Substitutions in a minibinder against ribosomal protein uS8

The target is the small ribosomal subunit protein uS8 from Fokinia: MSLNSIFCDSITRIRNACMVKRDFTILQYSKLLVNLLNLLKTEGYIEGFEIFEERKGVRFIKVTLKYYHSQSVIKKIGVVSRPGCKVYTGADRIPRYMDGLGTVILSTPKGLLPDREAREMKVGGEVLAVVL

The starting binder is a helical protein of 64 residues: SDEELKEVYEFYSKRLKSPENKKVAKKIEELGKRKGLTPLELILYFAVAEQMDPKEYEEFIDKQ

Modelled complex:
Amino acid sequence: MSLNSIFCDSITRIRNACMVKRDFTILQYSKLLVNLLNLLKTEGYIEGFEIFEERKGVRFIKVTLKYYHSQSVIKKIGVVSRPGCKVYTGADRIPRYMDGLGTVILSTPKGLLPDREAREMKVGGEVLAVVL
Amino acid sequence: SDEELKEVYEFYSKRLKSPENKKVAKKIEELGKRKGLTPLELILYFAVAEQMDPKEYEEFIDKQ
């Protein structure tokens, strides 16, 4: 399974788990997902995550979802850049999501960054996803 | 580039062709005009719209 396929499937799994208010969801392991989940934790969208092996060196990620007053902290999450339709931005044109209330997740030469940090570091990149 | 943005815009708008999705797409365009969104910012809304139930997303957009 390609990294983009795992990424897209994982975003969908997170979205569905939040919609039905599960305590956690299980994702396939990838380095990109670990970087994404660190970003989501730092930005306050999830409680945390941990990597585990179920068998034979097969790794998974348990993501603990975050709620406030019985409402998911994540309101919207979606993939932007897709294998058939890649989306890029320059450092001078980094978009805002929901007037800046949301987070735009960028893959940059300096790593996976939220739009706030990408503006500060003056780097552009591939627009992977958005979160609200 | 502007040409790449046009291709991405067409990609996502093309995927929103059902009657329910066309109503959502129109509301996203109206929101973009009202808020002065750039083409890339509009694409973010279209991308999420394609991934969600149209009625649920329409209600969300109505509150923006």

Every structure and every change in binding described here is computed rather than measured.

The site combines the target's strands and loops, with nonpolar side chains such as V80, P95, M98 and V130 alongside charged K76, R82, R96 and D99. The binder lays its third helix across this surface, while its first helix reaches target C85 and V87 and its fourth meets target K76 and L132. The starting design is our current lead.

What happens to binding if we change E to L at position 41 and L to E at position 44? In the third helix, binder E41 touches target P95 and forms a backbone hydrogen bond and a salt bridge with R96, while binder L44 nestles among target V80, P95, Y97 and V130. Predicted binding strength falls sharply, and the variant has no reliable placement. Burying a charge while removing a polar partner is probably costly, though we cannot divide the blame.

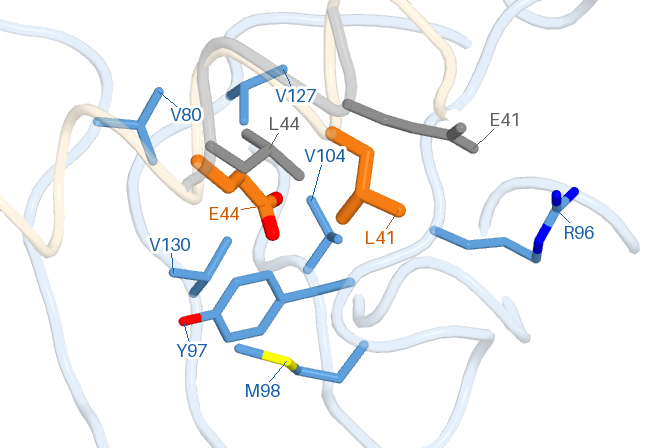
L44E and E41L laid onto the earlier pose near target V80, R96, Y97 and V130, with old side chains gray, new ones orange and target residues blue. In every panel, a dashed line is a polar contact in that particular model; the text follows the consensus of the predictions, so the two can differ.

Which way does affinity move with F to L at position 60, a fourth-helix residue resting against target K76, M98 and L132? In neither direction: predicted affinity is about the same, and the current lead stays. Leucine reaches the same partners, which suggests that it can stand in for the ring in this design.

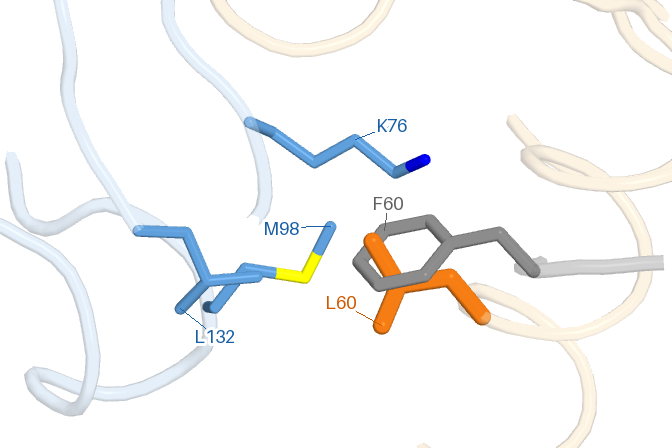
F60L beside target K76, M98 and L132.

Do L to I at position 40 and Y to L at position 45 improve or spoil binding? In the third helix, binder L40 touches target P95, and binder Y45 lies against target M98 and hydrogen bonds to its backbone. The pair improves predicted binding, and this variant becomes the current lead. Isoleucine reaches target V87 and T89 as well as P95, while leucine keeps the M98 contact without the hydrogen bond. Broader nonpolar coverage may explain the gain, but neither substitution can claim it alone.

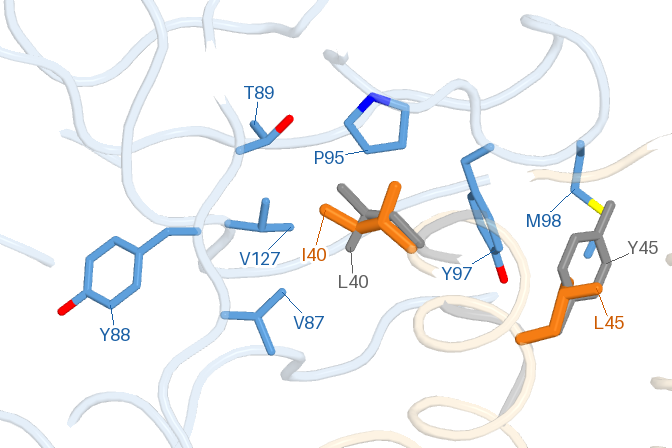
L40I and Y45L with target V87, T89, P95 and M98.

What is the impact of E to F at position 4, in the first helix, where the glutamate has no lasting contact with the target? Computed binding strength decreases greatly, and no dependable bound arrangement emerges. The contacts do not explain this, although trading a charge for a large hydrophobic ring might disturb the binder itself.

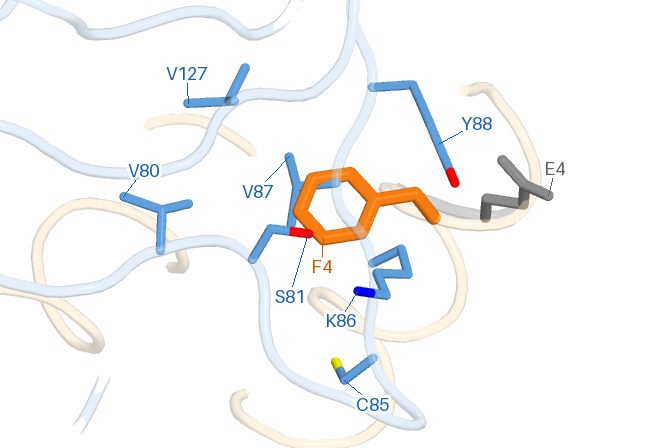
E4F laid onto the earlier pose, with target C85, K86, V87 and Y88.

Where does affinity go with L to F at position 31 together with F to L at position 60? Binder L31, in the second helix, makes no steady target contact, and binder F60 meets target K76, M98 and L132. Predicted affinity goes far down. The new ring stays off the target and the leucine keeps its predecessor's partners, but binder Q51 loses a hydrogen bond to target R15. Suspicion falls on the extra bulk at position 31, though leucine at 60 was tolerated on a different lead.

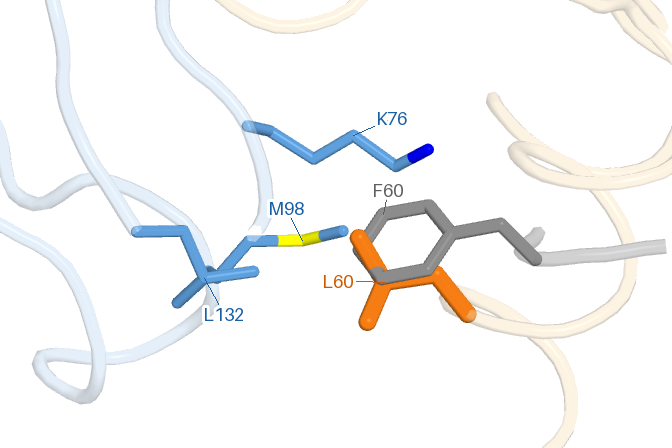
F60L against target K76, M98 and L132.

Does F to M at position 60, replacing that same ring beside target K76, M98 and L132, help or hurt? It hurts predicted binding. Methionine keeps target K76 and M98 but lets go of L132. Both phenylalanine and leucine reach that residue, so the shape of the side chain may matter as well as its hydrophobicity.

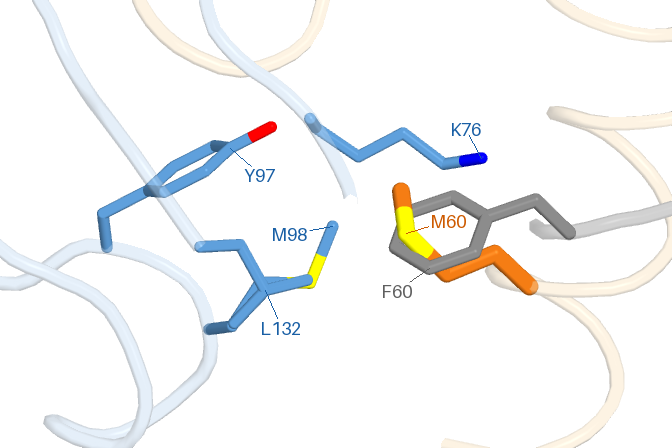
F60M with target K76, Y97, M98 and L132.

How does binding respond to V to F at position 48 and Q to F at position 51, both in the third helix? Binder V48 only grazes target K76, Y97 and V130. Binder Q51 lies against target G78 and V79, hydrogen bonding to target R15 and the V79 backbone. Modelled binding weakens greatly. The ring at 48 gains broad contact, including target I77 and L132, while the ring at 51 touches target R15 and G78 without the hydrogen bonds. Extra contact apparently cannot make up for lost polar pairing or possible crowding.

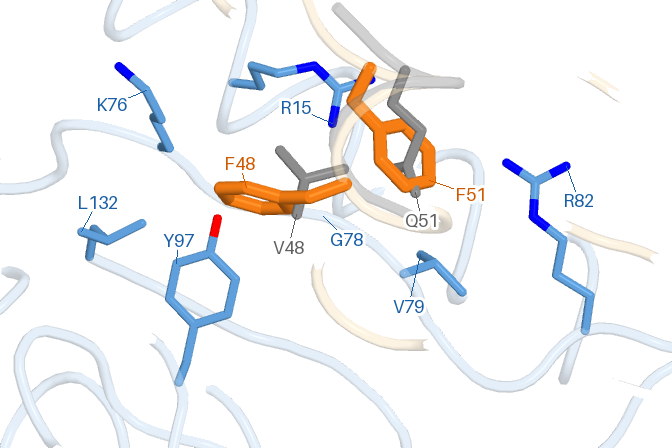
Q51F and V48F among target R15, K76, G78, V79 and Y97.

In which direction does E to G at position 4 shift affinity, given that this glutamate has no steady target partner? Affinity is expected to stay about level, and the current lead is kept. Glycine makes no lasting contact either. The glutamate therefore seems dispensable, and the earlier loss here probably came from adding phenylalanine.

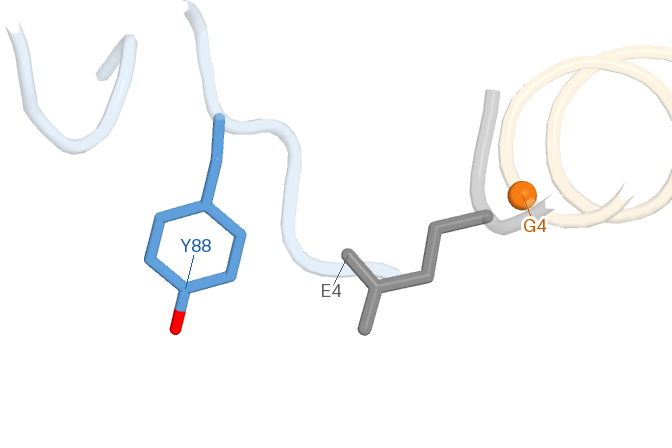
E4G with target Y88.

Would L to V at position 5 and L to N at position 44 tend to improve or spoil binding? Binder L5, in the first helix, has no regular target contact, whereas binder L44 sits among target V80, P95, Y97 and V130. They spoil predicted binding badly, leaving no trustworthy placement. A polar amide probably suits this nonpolar patch poorly, as glutamate may have, but again a second substitution clouds the inference.

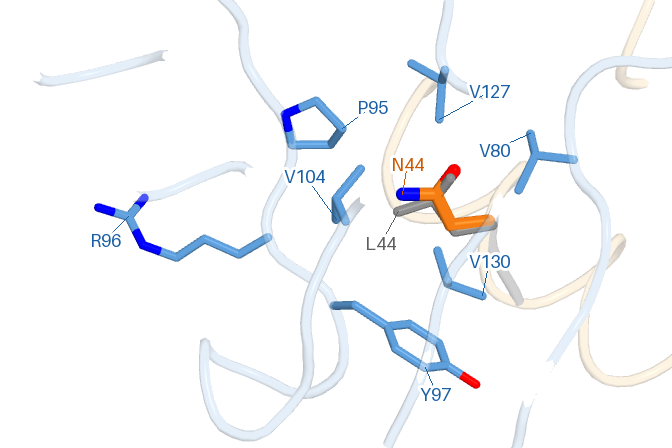
L44N laid onto the earlier pose near target V80, P95, Y97 and V130.

What effect should we expect from N to Y at position 21, a second-helix residue with no steady hold on the target? Predicted binding strength increases, and this variant becomes the current lead. The tyrosine makes no lasting target contact itself. Elsewhere, binder Y12 now leans on target R82 and hydrogen bonds to the backbones of R82 and C85, while binder I40 leaves target V87. The benefit looks indirect, perhaps through the seating of the first helix.

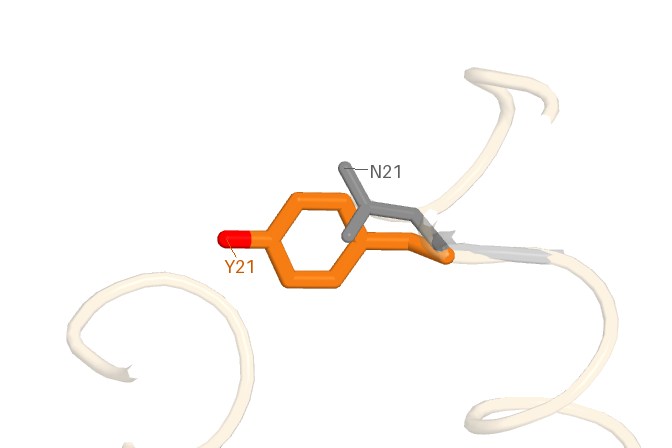
N21Y, with no target residue close enough to be drawn.

Which way do L to F at position 31 and M to D at position 52 move affinity? Binder L31 lies off the interface, and binder M52, in the loop after the third helix, rests against target R15 and K76. Computed affinity drops steeply, with no convincing bound arrangement. Aspartate might seem a match for those positive residues, but it cannot pack as methionine does. Phenylalanine at 31 also appeared in an earlier large loss, so either substitution could be responsible.

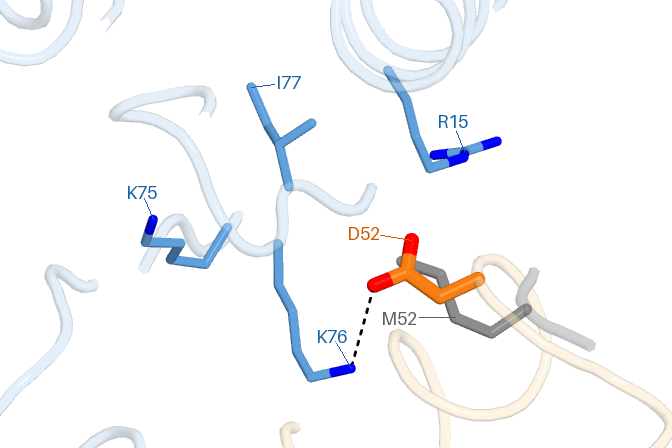
M52D near target R15, K75, K76 and I77.

Is binding helped or harmed by F to M at position 11, where the first helix sets a ring against target C85? Predicted binding is harmed. Methionine still touches target C85, but binder Y12 loses its hold on target R82, and binder I43 parts from target V87. The rigid ring may help position its neighbours.

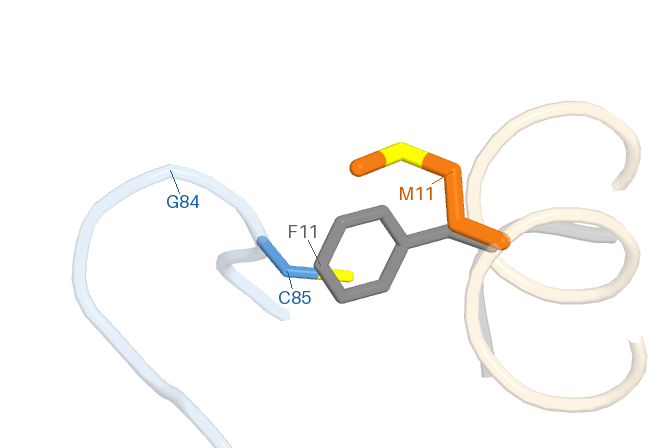
F11M beside target G84 and C85.

What follows from F to L at position 11 with K to Q at position 35? Binder F11 touches target C85, and binder K35, in the second helix, forms a salt bridge with target D99. Modelled binding strength decreases sharply. Leucine retains the C85 contact, but the salt bridge disappears, as does the hydrogen bond from binder Y12 to target R82. Losing both ring and charge plausibly compounds the damage.

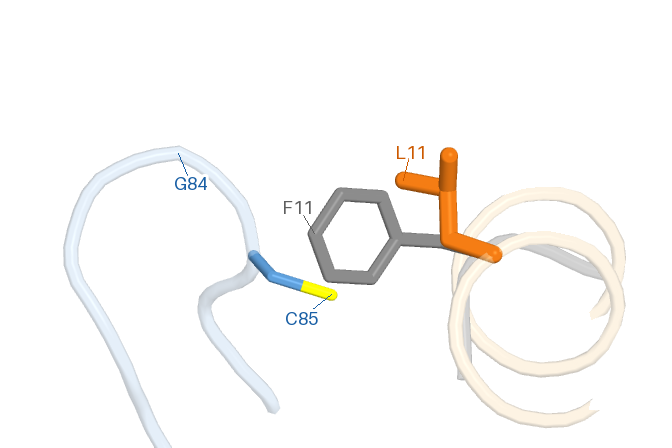
F11L beside target G84 and C85.

Does affinity rise or fall with V to E at position 48, where valine now just brushes target G78, Y97 and V130? It is predicted to fall. Glutamate contacts target K76 and hydrogen bonds to Y97, yet binder Y12 loses its backbone bonds to target R82 and C85. As may happen with phenylalanine here, a larger side chain seems to gain local contacts at the expense of the wider fit.

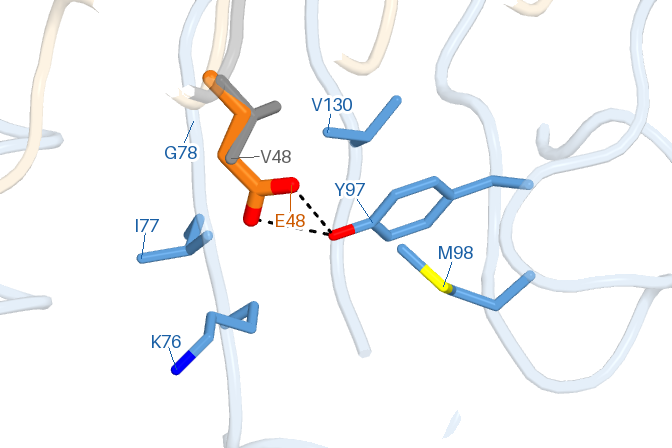
V48E among target K76, G78, Y97 and V130.

Will E to I at position 41 improve or spoil binding, when the glutamate lies against target P95 and hydrogen bonds to the R96 backbone? It spoils predicted binding severely, and the binder cannot be placed with confidence. An isoleucine side chain offers neither a hydrogen bond nor a negative charge, and either loss could matter.

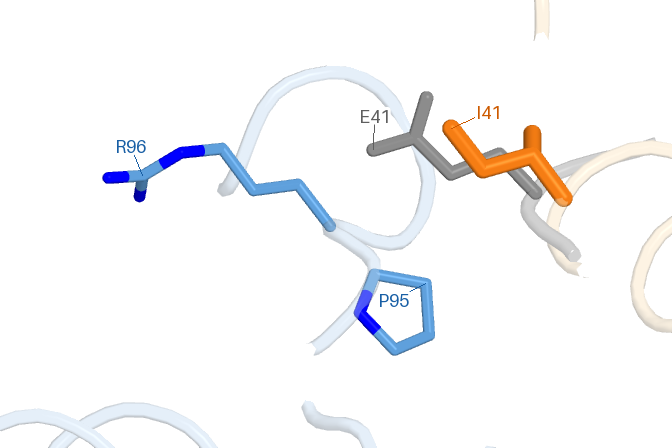
E41I with target P95 and R96.

What is the impact of R to Q at position 15 and Q to F at position 51? The binder's own R15, in the first helix, sits near the like charge of target R82. Binder Q51 touches target G78 and hydrogen bonds to target R15 and the V79 backbone. Computed binding strength decreases greatly. The new glutamine has no steady partner, and the ring meets target R15, V79 and R82 without hydrogen bonding. Binder Y12 also loses its bonds to target R82 and C85. Any relief of repulsion is apparently outweighed.

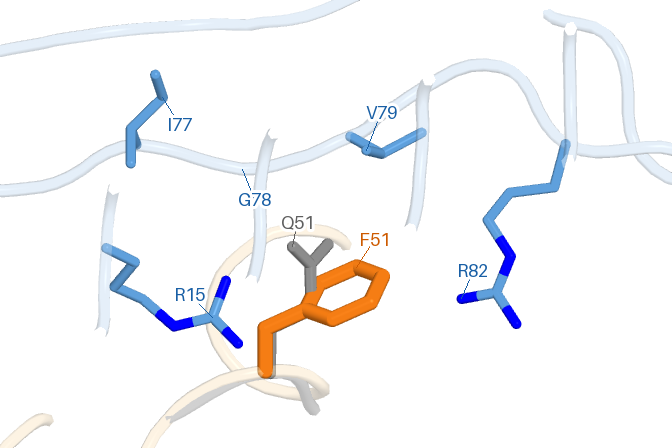
Q51F with target R15, G78, V79 and R82.

Where do V to H at position 48 and Q to Y at position 51 send affinity? The valine lightly touches target G78, Y97 and V130, and the glutamine bonds to target R15 and V79. Predicted affinity goes far down, with no reliable placement. Both rings can form hydrogen bonds, so the difficulty may be their size and geometry.

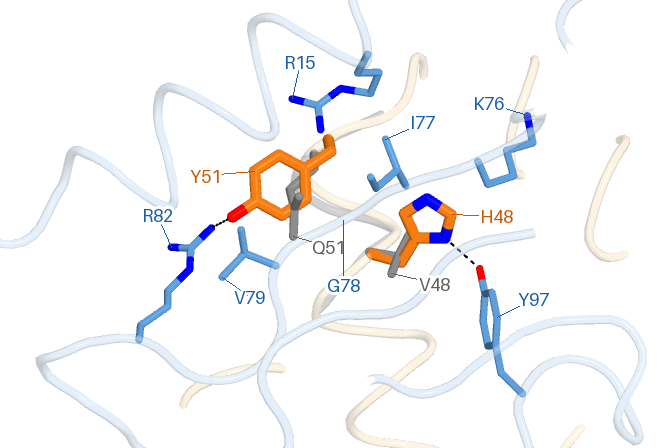
Q51Y and V48H near target R15, G78, V79 and Y97.

Does E to Q at position 41 help or hurt, replacing the acid beside target P95 and R96 with an amide? It hurts predicted binding greatly. Glutamine keeps the hydrogen bond to the target R96 backbone but loses the P95 contact, and binder Y12 loses interactions with target R82, C85 and V87. Taken with the isoleucine result, this suggests that the hydrogen bond alone is insufficient and that negative charge near target R96 matters.

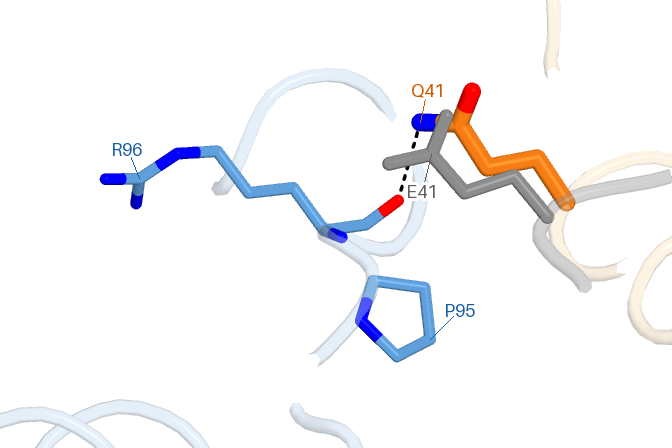
E41Q with target P95 and R96.

The best design overall carries N to Y at position 21, L to I at position 40 and Y to L at position 45. It has a confidently modelled interface and is predicted to bind better than the start: SDEELKEVYEFYSKRLKSPEYKKVAKKIEELGKRKGLTPIELILLFAVAEQMDPKEYEEFIDKQ

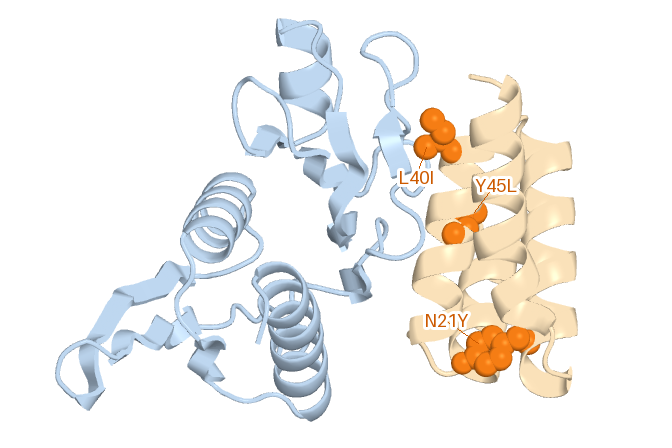
The whole final complex, with the target pale blue, the binder pale orange and the side chains that differ from the start as orange spheres.

What, then, does this target want? The predictions favor a third helix with aliphatic side chains: isoleucine at 40 against target T89 and P95, leucine at 44 among target V80, P95, Y97 and V130, and leucine at 45 against target Y97 and M98. Alongside these, they favor glutamate at 41 for target R96, a compact valine at 48, and glutamine at 51 for target R15 and V79. The evidence for positions 40, 44, 45 and 51 comes only from paired substitutions.

Around that helix, the predictions favor phenylalanine at 11 on target C85, binder Y12 bonded to the backbone of the neighbouring target loop, and tyrosine at 21 as apparent indirect support. Position 60 does best with a hydrophobic side chain that reaches target L132, and lysine at 35 may be worth keeping for target D99. They discourage a polar residue at 44, an uncharged one at 41, and rings at 48 and 51. Phenylalanine at 4, and possibly at 31, is also best avoided, even though neither position normally touches the target.